Fitting a nanobody to a bacterial DUF1893 domain

How does a binder grip an exposed beta strand? The strand's backbone offers hydrogen bonds that demand precise geometry, while the surrounding side chains mix greasy surface with charge. That was the problem posed by this site on a bacterial DUF1893 domain-containing protein. All the structures and effects here came from computational prediction, and real binding may differ.

The target sequence was: MEATFEVYLNDRLIFYSNGKWLHPLFDFEEFLLKENLDPATLFVKDKIVGKAAALLLVKFDIRHVHAGVLSEPGKRVMEDYNVSFSFDRLVKRISCKTEELLVLIDDLDEAYLMLKERAHR

The starting nanobody was: QVQLVESGGSLVQPGGSLRLSCAASGRTSSNLLMGWFRQAPGKEREFVAAIVVELGLTNYADSAKGRFTLSRDNTKNTVYLQMNSLKPDDTAVYYCAARQGNSALLDEDTADYWGQGTQVTVSS

Computed backbone of the complex, before any changes:
Amino acid sequence: MEATFEVYLNDRLIFYSNGKWLHPLFDFEEFLLKENLDPATLFVKDKIVGKAAALLLVKFDIRHVHAGVLSEPGKRVMEDYNVSFSFDRLVKRISCKTEELLVLIDDLDEAYLMLKERAHR
Amino acid sequence: QVQLVESGGSLVQPGGSLRLSCAASGRTSSNLLMGWFRQAPGKEREFVAAIVVELGLTNYADSAKGRFTLSRDNTKNTVYLQMNSLKPDDTAVYYCAARQGNSALLDEDTADYWGQGTQVTVSS
Repeated sequence: MEATFEVYLNDRLIFYSNGKWLHPLFDFEEFLLKENLDPATLFVKDKIVGKAAALLLVKFDIRHVHAGVLSEPGKRVMEDYNVSFSFDRLVKRISCKTEELLVLIDDLDEAYLMLKERAHR
Repeated sequence: QVQLVESGGSLVQPGGSLRLSCAASGRTSSNLLMGWFRQAPGKEREFVAAIVVELGLTNYADSAKGRFTLSRDNTKNTVYLQMNSLKPDDTAVYYCAARQGNSALLDEDTADYWGQGTQVTVSS
């Protein structure tokens, strides 16, 4: 991976970001709104995927993900929504406040709104 | 605003080589995706190659792959298209184009900026 967050269509890079935290995911949402692409055909590579990133990717209808580091809560989201995924390393949790705040939040729309508000997006 | 200035277009013989350059100037709040399109007489403008300037990652049209190399200046915002093994079918006006932001997808409809074009003629 050349960037921390990358999106491919048929092995061609179409979107990238080196932004921090969840900002790449919201920038990616804006990209999707401007492009006439089917998210289910896209392949996302993200260096770190926790529960927040996983829920957002599912909310955006992404069906194919590779994570450099995947958390157990993020993995459960991927499994629950039947996302095709792989990872280089699995960890119990991502050491960040967002992972803690989402312990009891599983609803996609609730998580999306909370995360968007926290990102000021 | 970003301004794009192409240079390097010329008349060359078949099998020859030519290097085009595109310098981007002005302010941008984000990285540029820069690349080249070309338009032969009576044809629609077509994609040739693009480079994500921050990453150095390139995409090529099938007609360019193996013969053309797109590269960037280490000082940023200038890109070069090295064209080798030129054929009469490569005769066209070559346009530099750019898109701001995090996209790596350079389409005619999504390009934010265009240069004036530089003529490349491959003739025996």

Residues are numbered sequentially along each chain, rather than by an antibody scheme. Each variant was made from the best design so far, which I will call the template. At the outset, the binder's CDR3 loop lay along the strand, with Asn102 and Ala104 making backbone hydrogen bonds to target Tyr16 and Ile14, respectively.

The first variant combined the binder swaps Ser103Thr and Ala104Lys. Ser103 had rested on target Phe31, and Ala104 on target Leu13 and Ile14. The predicted verdict was strongly destabilizing for binding. No reliable pose emerged. A long, charged lysine may have crowded the strand, though either swap could have been responsible.

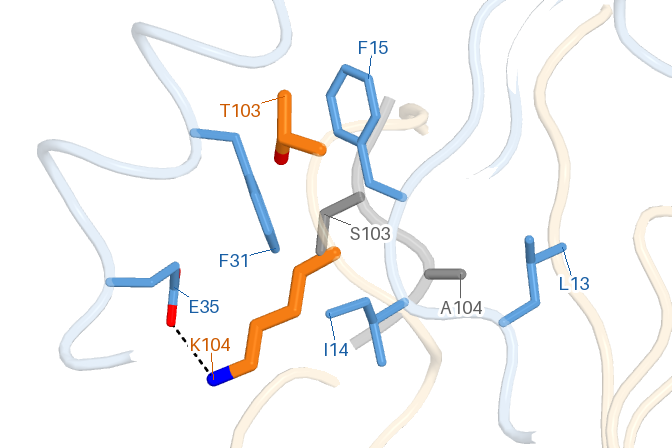
Binder swaps Ser103Thr and Ala104Lys are shown with old side chains in gray, new ones in orange, and target residues, including Leu13, Ile14 and Phe31, in blue. In every panel, a dashed line is a polar contact in that particular model; the text goes by what most predictions agree on, which may be fewer bonds.

Next, Leu55Lys replaced a CDR2 leucine that touched target Tyr16, and Ala104Val enlarged the alanine paired with target Ile14. The modelled association seemed to deteriorate sharply. The binder could not be placed with confidence, perhaps because of the new charge, the branched valine, or both.

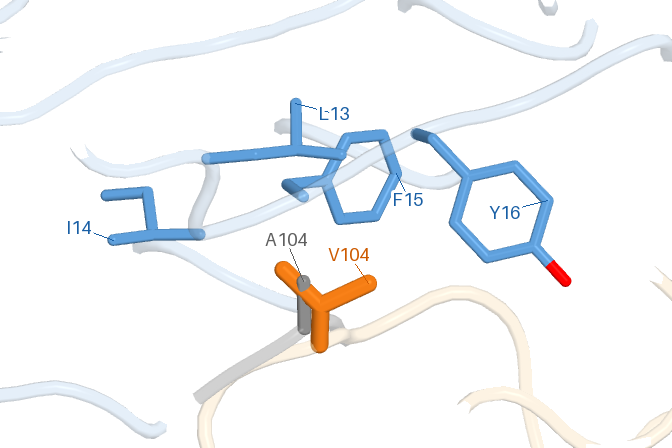
Ala104Val is shown beside target Leu13, Ile14, Phe15 and Tyr16.

Asn102Phe changed a binder residue that lay against target Phe15 and hydrogen-bonded to the backbone of target Tyr16 through both its backbone and its side chain. For binding, the swap was predicted to be highly detrimental. There was no dependable pose, but phenylalanine cannot make the amide's hydrogen bond, which plausibly mattered.

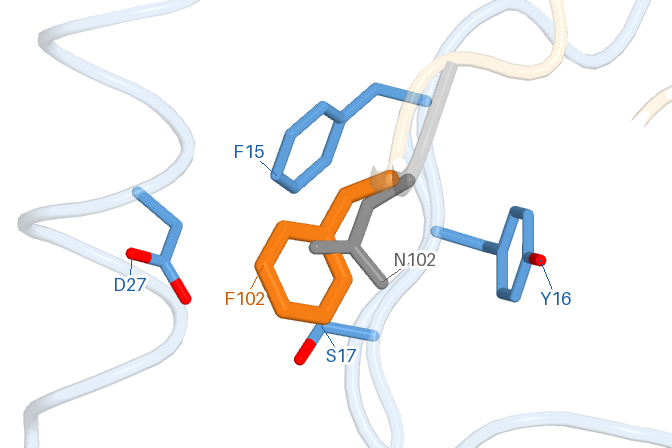
Asn102Phe is shown near target Phe15, Tyr16, Ser17 and Asp27.

Asn102Asp and Ser103Lys put charges where the binder had met target Phe15, Tyr16 and Phe31. Computed binding was far worse than the template's, and the pose was unresolved. Aspartate keeps asparagine's shape but lacks its hydrogen bond donor, a possible cause that could not be separated from the lysine's effect.

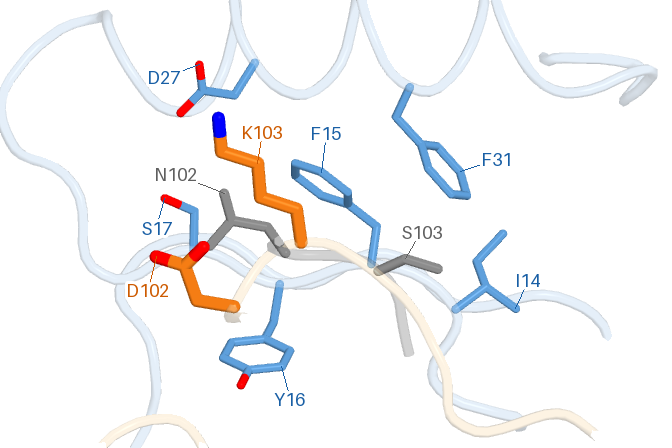
Asn102Asp and Ser103Lys are shown with target Phe15, Tyr16, Asp27 and Phe31.

Asn31Asp altered a CDR1 residue that grazed target Tyr16, while Ser103Tyr replaced the serine on target Phe31. The pair was predicted to be strongly destabilizing for binding. No trustworthy pose remained to explain this, although the tyrosine may have been too large.

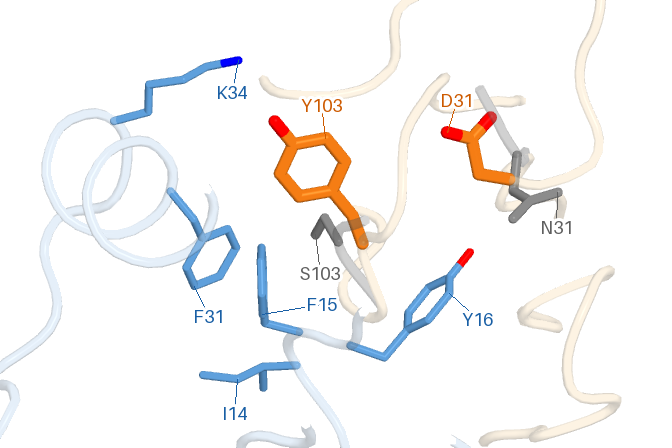
Asn31Asp and Ser103Tyr are laid onto the earlier design's pose, near target Tyr16, Phe31 and Lys34.

Val52Pro and Arg99Lys changed the binder's valine against target Tyr16 and its arginine salt-bridged to target Glu35. In the model, association seemed to deteriorate. The binder's placement became uncertain. Proline might have distorted CDR2, or the shorter lysine might have reached its partner less easily.

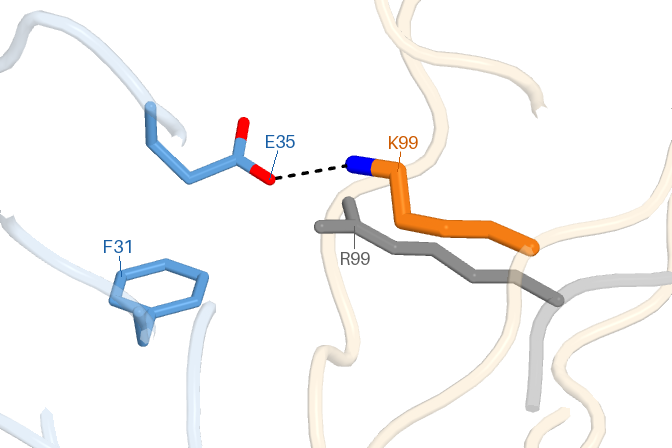
Arg99Lys is shown with target Phe31 and Glu35.

Ser103Ala removed the hydroxyl from the binder residue on target Phe31. This was predicted to be beneficial for binding, and the variant became the template. Alanine kept that contact, while binder Asn31 and Glu54 gained hydrogen bonds to target Tyr16, and binder Asn59 met target Arg12. A similarly small side chain perhaps let the loops settle differently in this background.

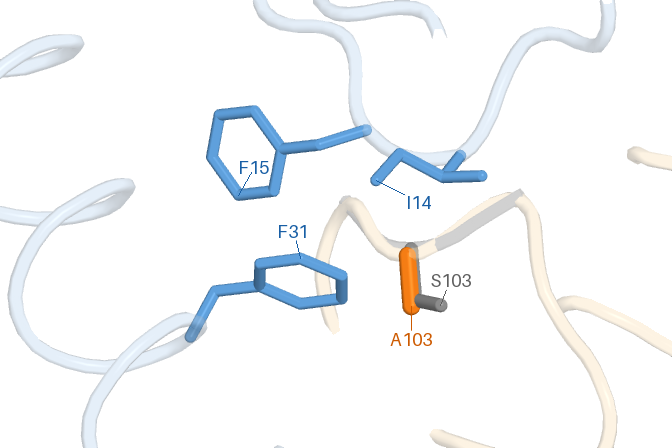
Ser103Ala is shown beside target Ile14, Phe15 and Phe31.

Glu54Ser and Ala103Trp then replaced the binder's glutamate bonded to target Tyr16 and its alanine on target Phe31. Expected binding fell far below the template's. No convincing pose was found. Tryptophan's bulk was a likely problem, though losing the glutamate may have contributed.

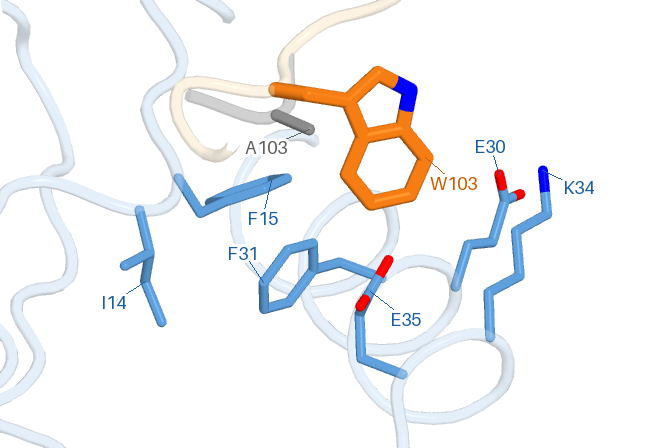
Ala103Trp is shown among target Phe15, Phe31, Lys34 and Glu35.

Asn102Thr exchanged the binder's asparagine, which now touched target Phe15 and Tyr16 and still bonded to the strand. The computed verdict was strongly destabilizing, with no clear pose. Threonine is polar, but shorter and branched. Taken with phenylalanine and aspartate, it suggested that this position needed the amide itself.

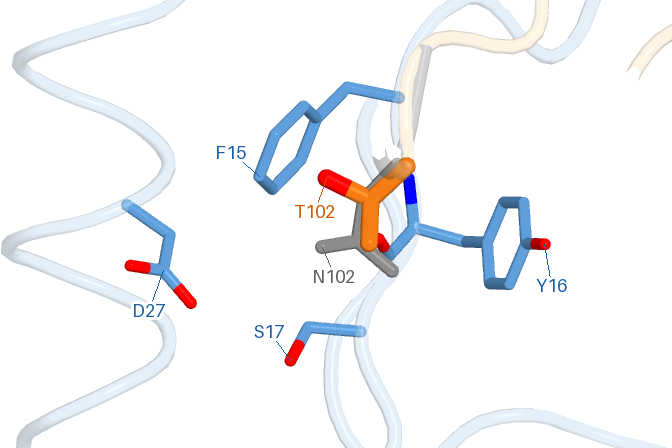
Asn102Thr is shown near target Phe15, Tyr16, Ser17 and Asp27.

Leu105Ile moved a branch in the CDR3 side chain lying on target Ile14. The predicted association seemed to improve, so Ile105 joined Ala103 in the template. Isoleucine kept the contact, while binder Asn31 lost its hydrogen bond to target Tyr16. The contacts did not explain the gain, but residues branched near the backbone favor extended conformations, which may have suited strand pairing.

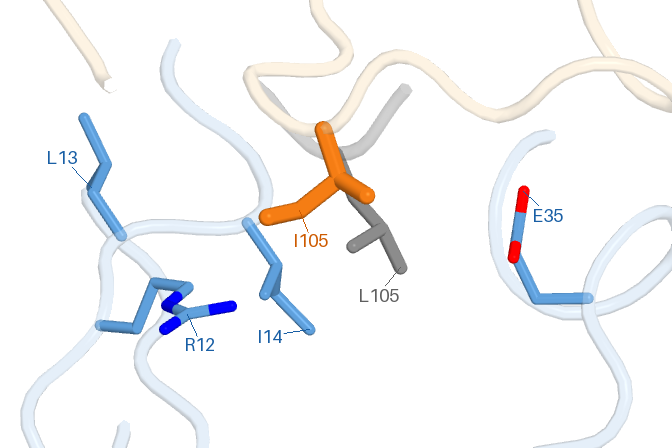
Leu105Ile is shown with target Arg12, Leu13, Ile14 and Glu35.

Leu32Phe enlarged a CDR1 residue with no consistent target contact. For binding, it was predicted to be roughly neutral, and it was not kept. Binder Glu54 now leaned on target Tyr16, but the phenylalanine found no steady partner, probably explaining the lack of effect.

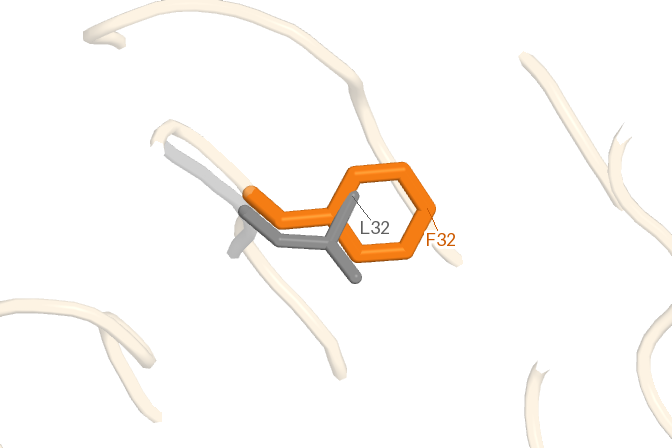
Leu32Phe is shown with no target residue close enough to draw.

Leu33Met changed its CDR1 neighbor, which also lacked a lasting target contact. Modelled binding was worse than the template's, so leucine stayed. Methionine did not engage the target either, although binder Leu55 reached target Met1. These contacts left the decline unexplained.

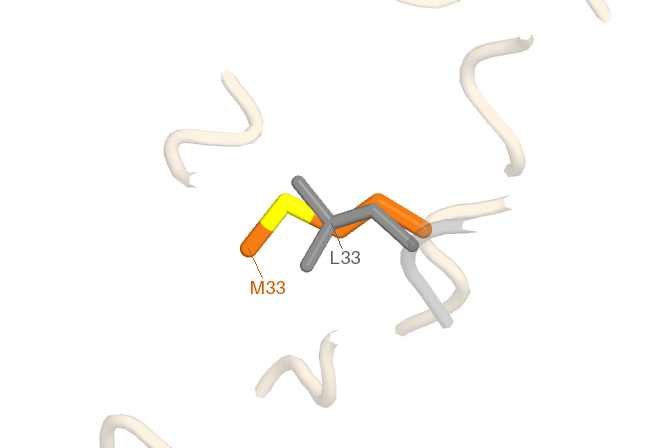
Leu33Met is shown without any target residue in drawing range.

Ala103Tyr put an aromatic ring where the binder's methyl group had met target Phe31. The prediction was a large destabilization of binding, and no credible pose survived. Two aromatic rings can pack well given room, but this single swap suggested that there was too little.

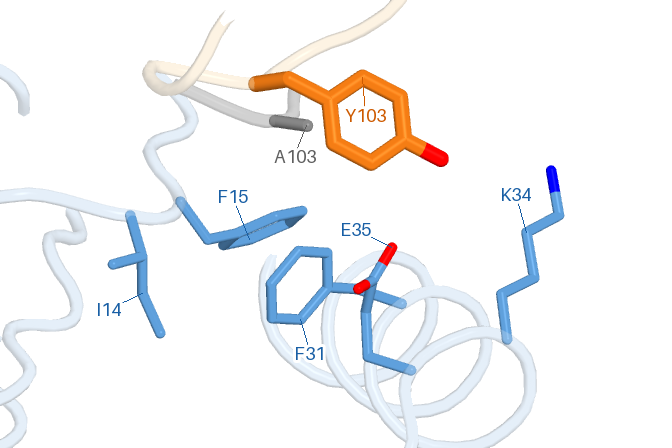
Ala103Tyr is shown among target Phe15, Phe31, Lys34 and Glu35.

Leu55Tyr and Ala104Pro replaced the binder's leucine on target Tyr16 and its alanine against target Leu13 and Ile14. The computed association seemed to deteriorate greatly, leaving the pose in doubt. Proline has no backbone NH to donate and could have disrupted the strand pairing, though the tyrosine's part was unknown.

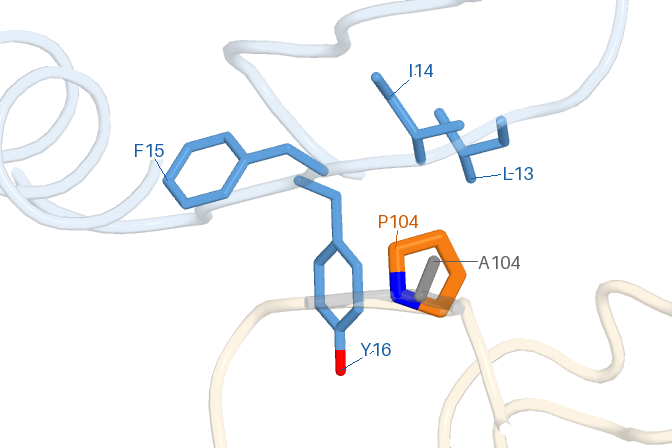
Ala104Pro is shown beside target Leu13, Ile14, Phe15 and Tyr16.

Ala103Gly removed the binder's methyl group from against target Phe31. It was predicted to be very detrimental to binding. Glycine only brushed target Ile14, Tyr16 and Phe31. Binder Leu55 gained contacts with target Met1 and Ala3, but target Tyr16 lost its hydrogen bond to binder Glu54 and its packing with binder Asn102. Glycine probably left a gap and loosened the loop.

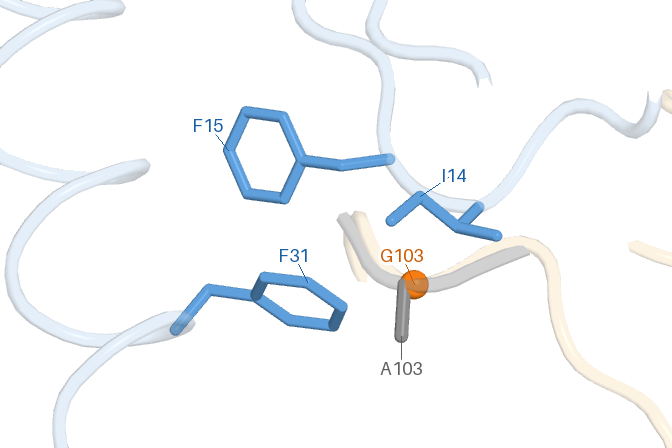
Ala103Gly is shown beside target Ile14, Phe15 and Phe31.

Ile105Pro replaced the binder's isoleucine on target Ile14. Predicted binding was much worse than the template's, with no well-defined pose. Proline likely offered less greasy surface than leucine or isoleucine and constrained the backbone beside the paired segment.

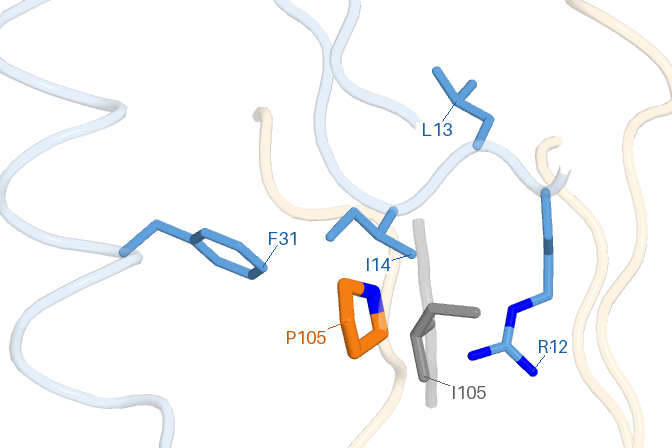
Ile105Pro is shown with target Arg12, Leu13, Ile14 and Phe31.

Leu33Met and Ala103Ser came together, changing the binder's leucine with no regular target partner and its alanine on target Phe31. The modelled verdict was strongly stabilizing for binding, and both entered the template. Serine still rested on target Phe31, and methionine lightly touched target Tyr16. In CDR2, Glu54 traded its hydrogen bond to target Tyr16 for contact with target Met1, and Leu55 left that tyrosine for target Met1 and Ala3. The salt bridge from binder Arg99 to target Glu35 disappeared. Methionine alone had done worse, and serine had earlier trailed alanine, so the swaps apparently depended on each other, perhaps through this shift in CDR2 contacts.

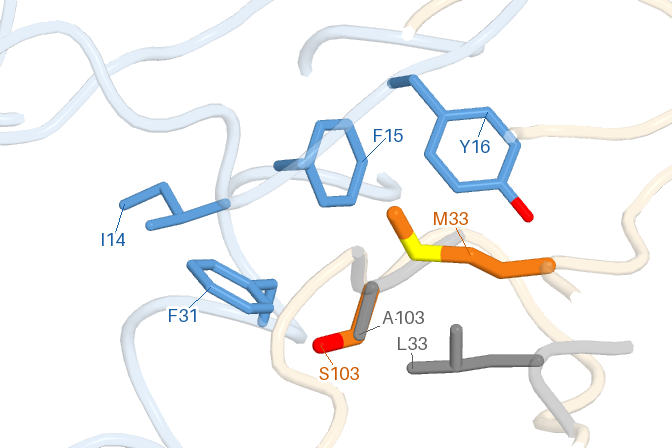
Leu33Met and Ala103Ser are shown with target Ile14, Phe15, Tyr16 and Phe31.

Ser103Gly stripped away the binder side chain resting on target Phe31. The predicted association seemed to deteriorate steeply. Glycine merely skimmed target Ile14, Tyr16 and Phe31. Binder Leu55 returned to target Tyr16, while binder Glu54, Leu57 and Asn59 lost their packing with target Met1, Glu6 and Leu13, respectively. Again, a small side chain seemed necessary to seat the loop.

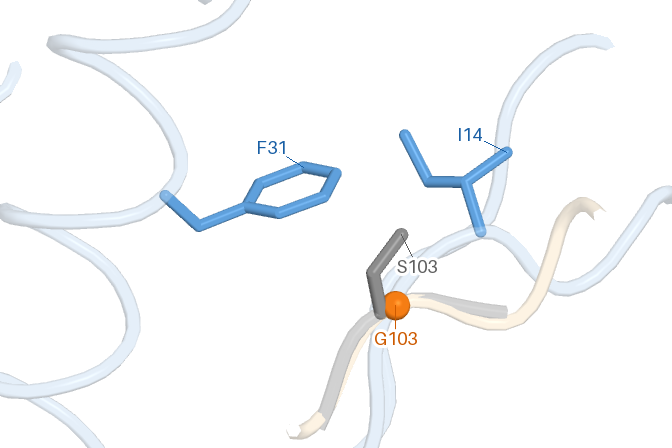
Ser103Gly is shown beside target Ile14 and Phe31.

The best design overall was therefore the template carrying Met33, Ser103 and Ile105: QVQLVESGGSLVQPGGSLRLSCAASGRTSSNLMMGWFRQAPGKEREFVAAIVVELGLTNYADSAKGRFTLSRDNTKNTVYLQMNSLKPDDTAVYYCAARQGNSAILDEDTADYWGQGTQVTVSS

With serine restored, it differed from the start only by Leu33Met and Leu105Ile. Its predicted binding was far better, and its interface was modelled with confidence.

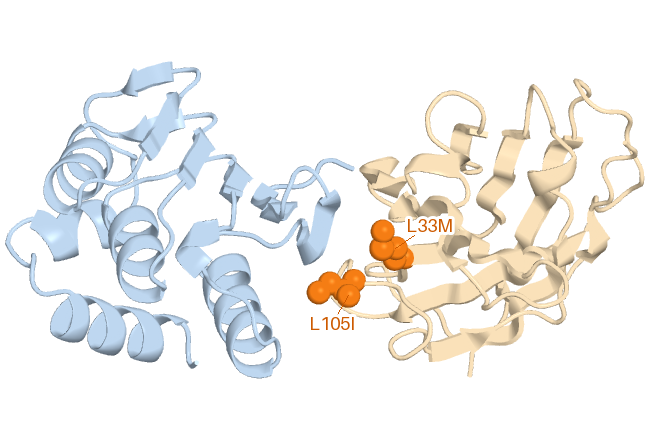
The whole final complex is shown with the target in pale blue, the binder in pale orange, and the Leu33Met and Leu105Ile side chains as orange spheres.

So what did this target want from a binder? The predictions favored a CDR3 paired with the target strand, with asparagine at 102 bonding to the backbone of target Tyr16 and a compact alanine at 104 paired with target Ile14. Binder position 103 called for a small side chain against target Phe31: alanine did better alongside binder Leu33, but serine with Met33 did best. At binder position 105, the predictions preferred isoleucine, which ended up against target Ile14, Phe31 and Glu35.

Around that core, binder Val52 and Gly101 held target Tyr16, binder Glu54 and Leu55 covered the target's N-terminus, and binder Phe47, Leu57 and Asn59 met the patch of target Glu6, Arg12 and Leu13, although their separate contributions were untested. The predictions argued against replacing the binder's amide at 102, against glycine or a bulky ring at 103, and against proline at 105. Larger residues or proline at 104, and lysine at 103, also looked unfavorable, but appeared only in paired swaps. Above all, the predictions favored a snug fit along the strand, with each side chain judged in the company of the others.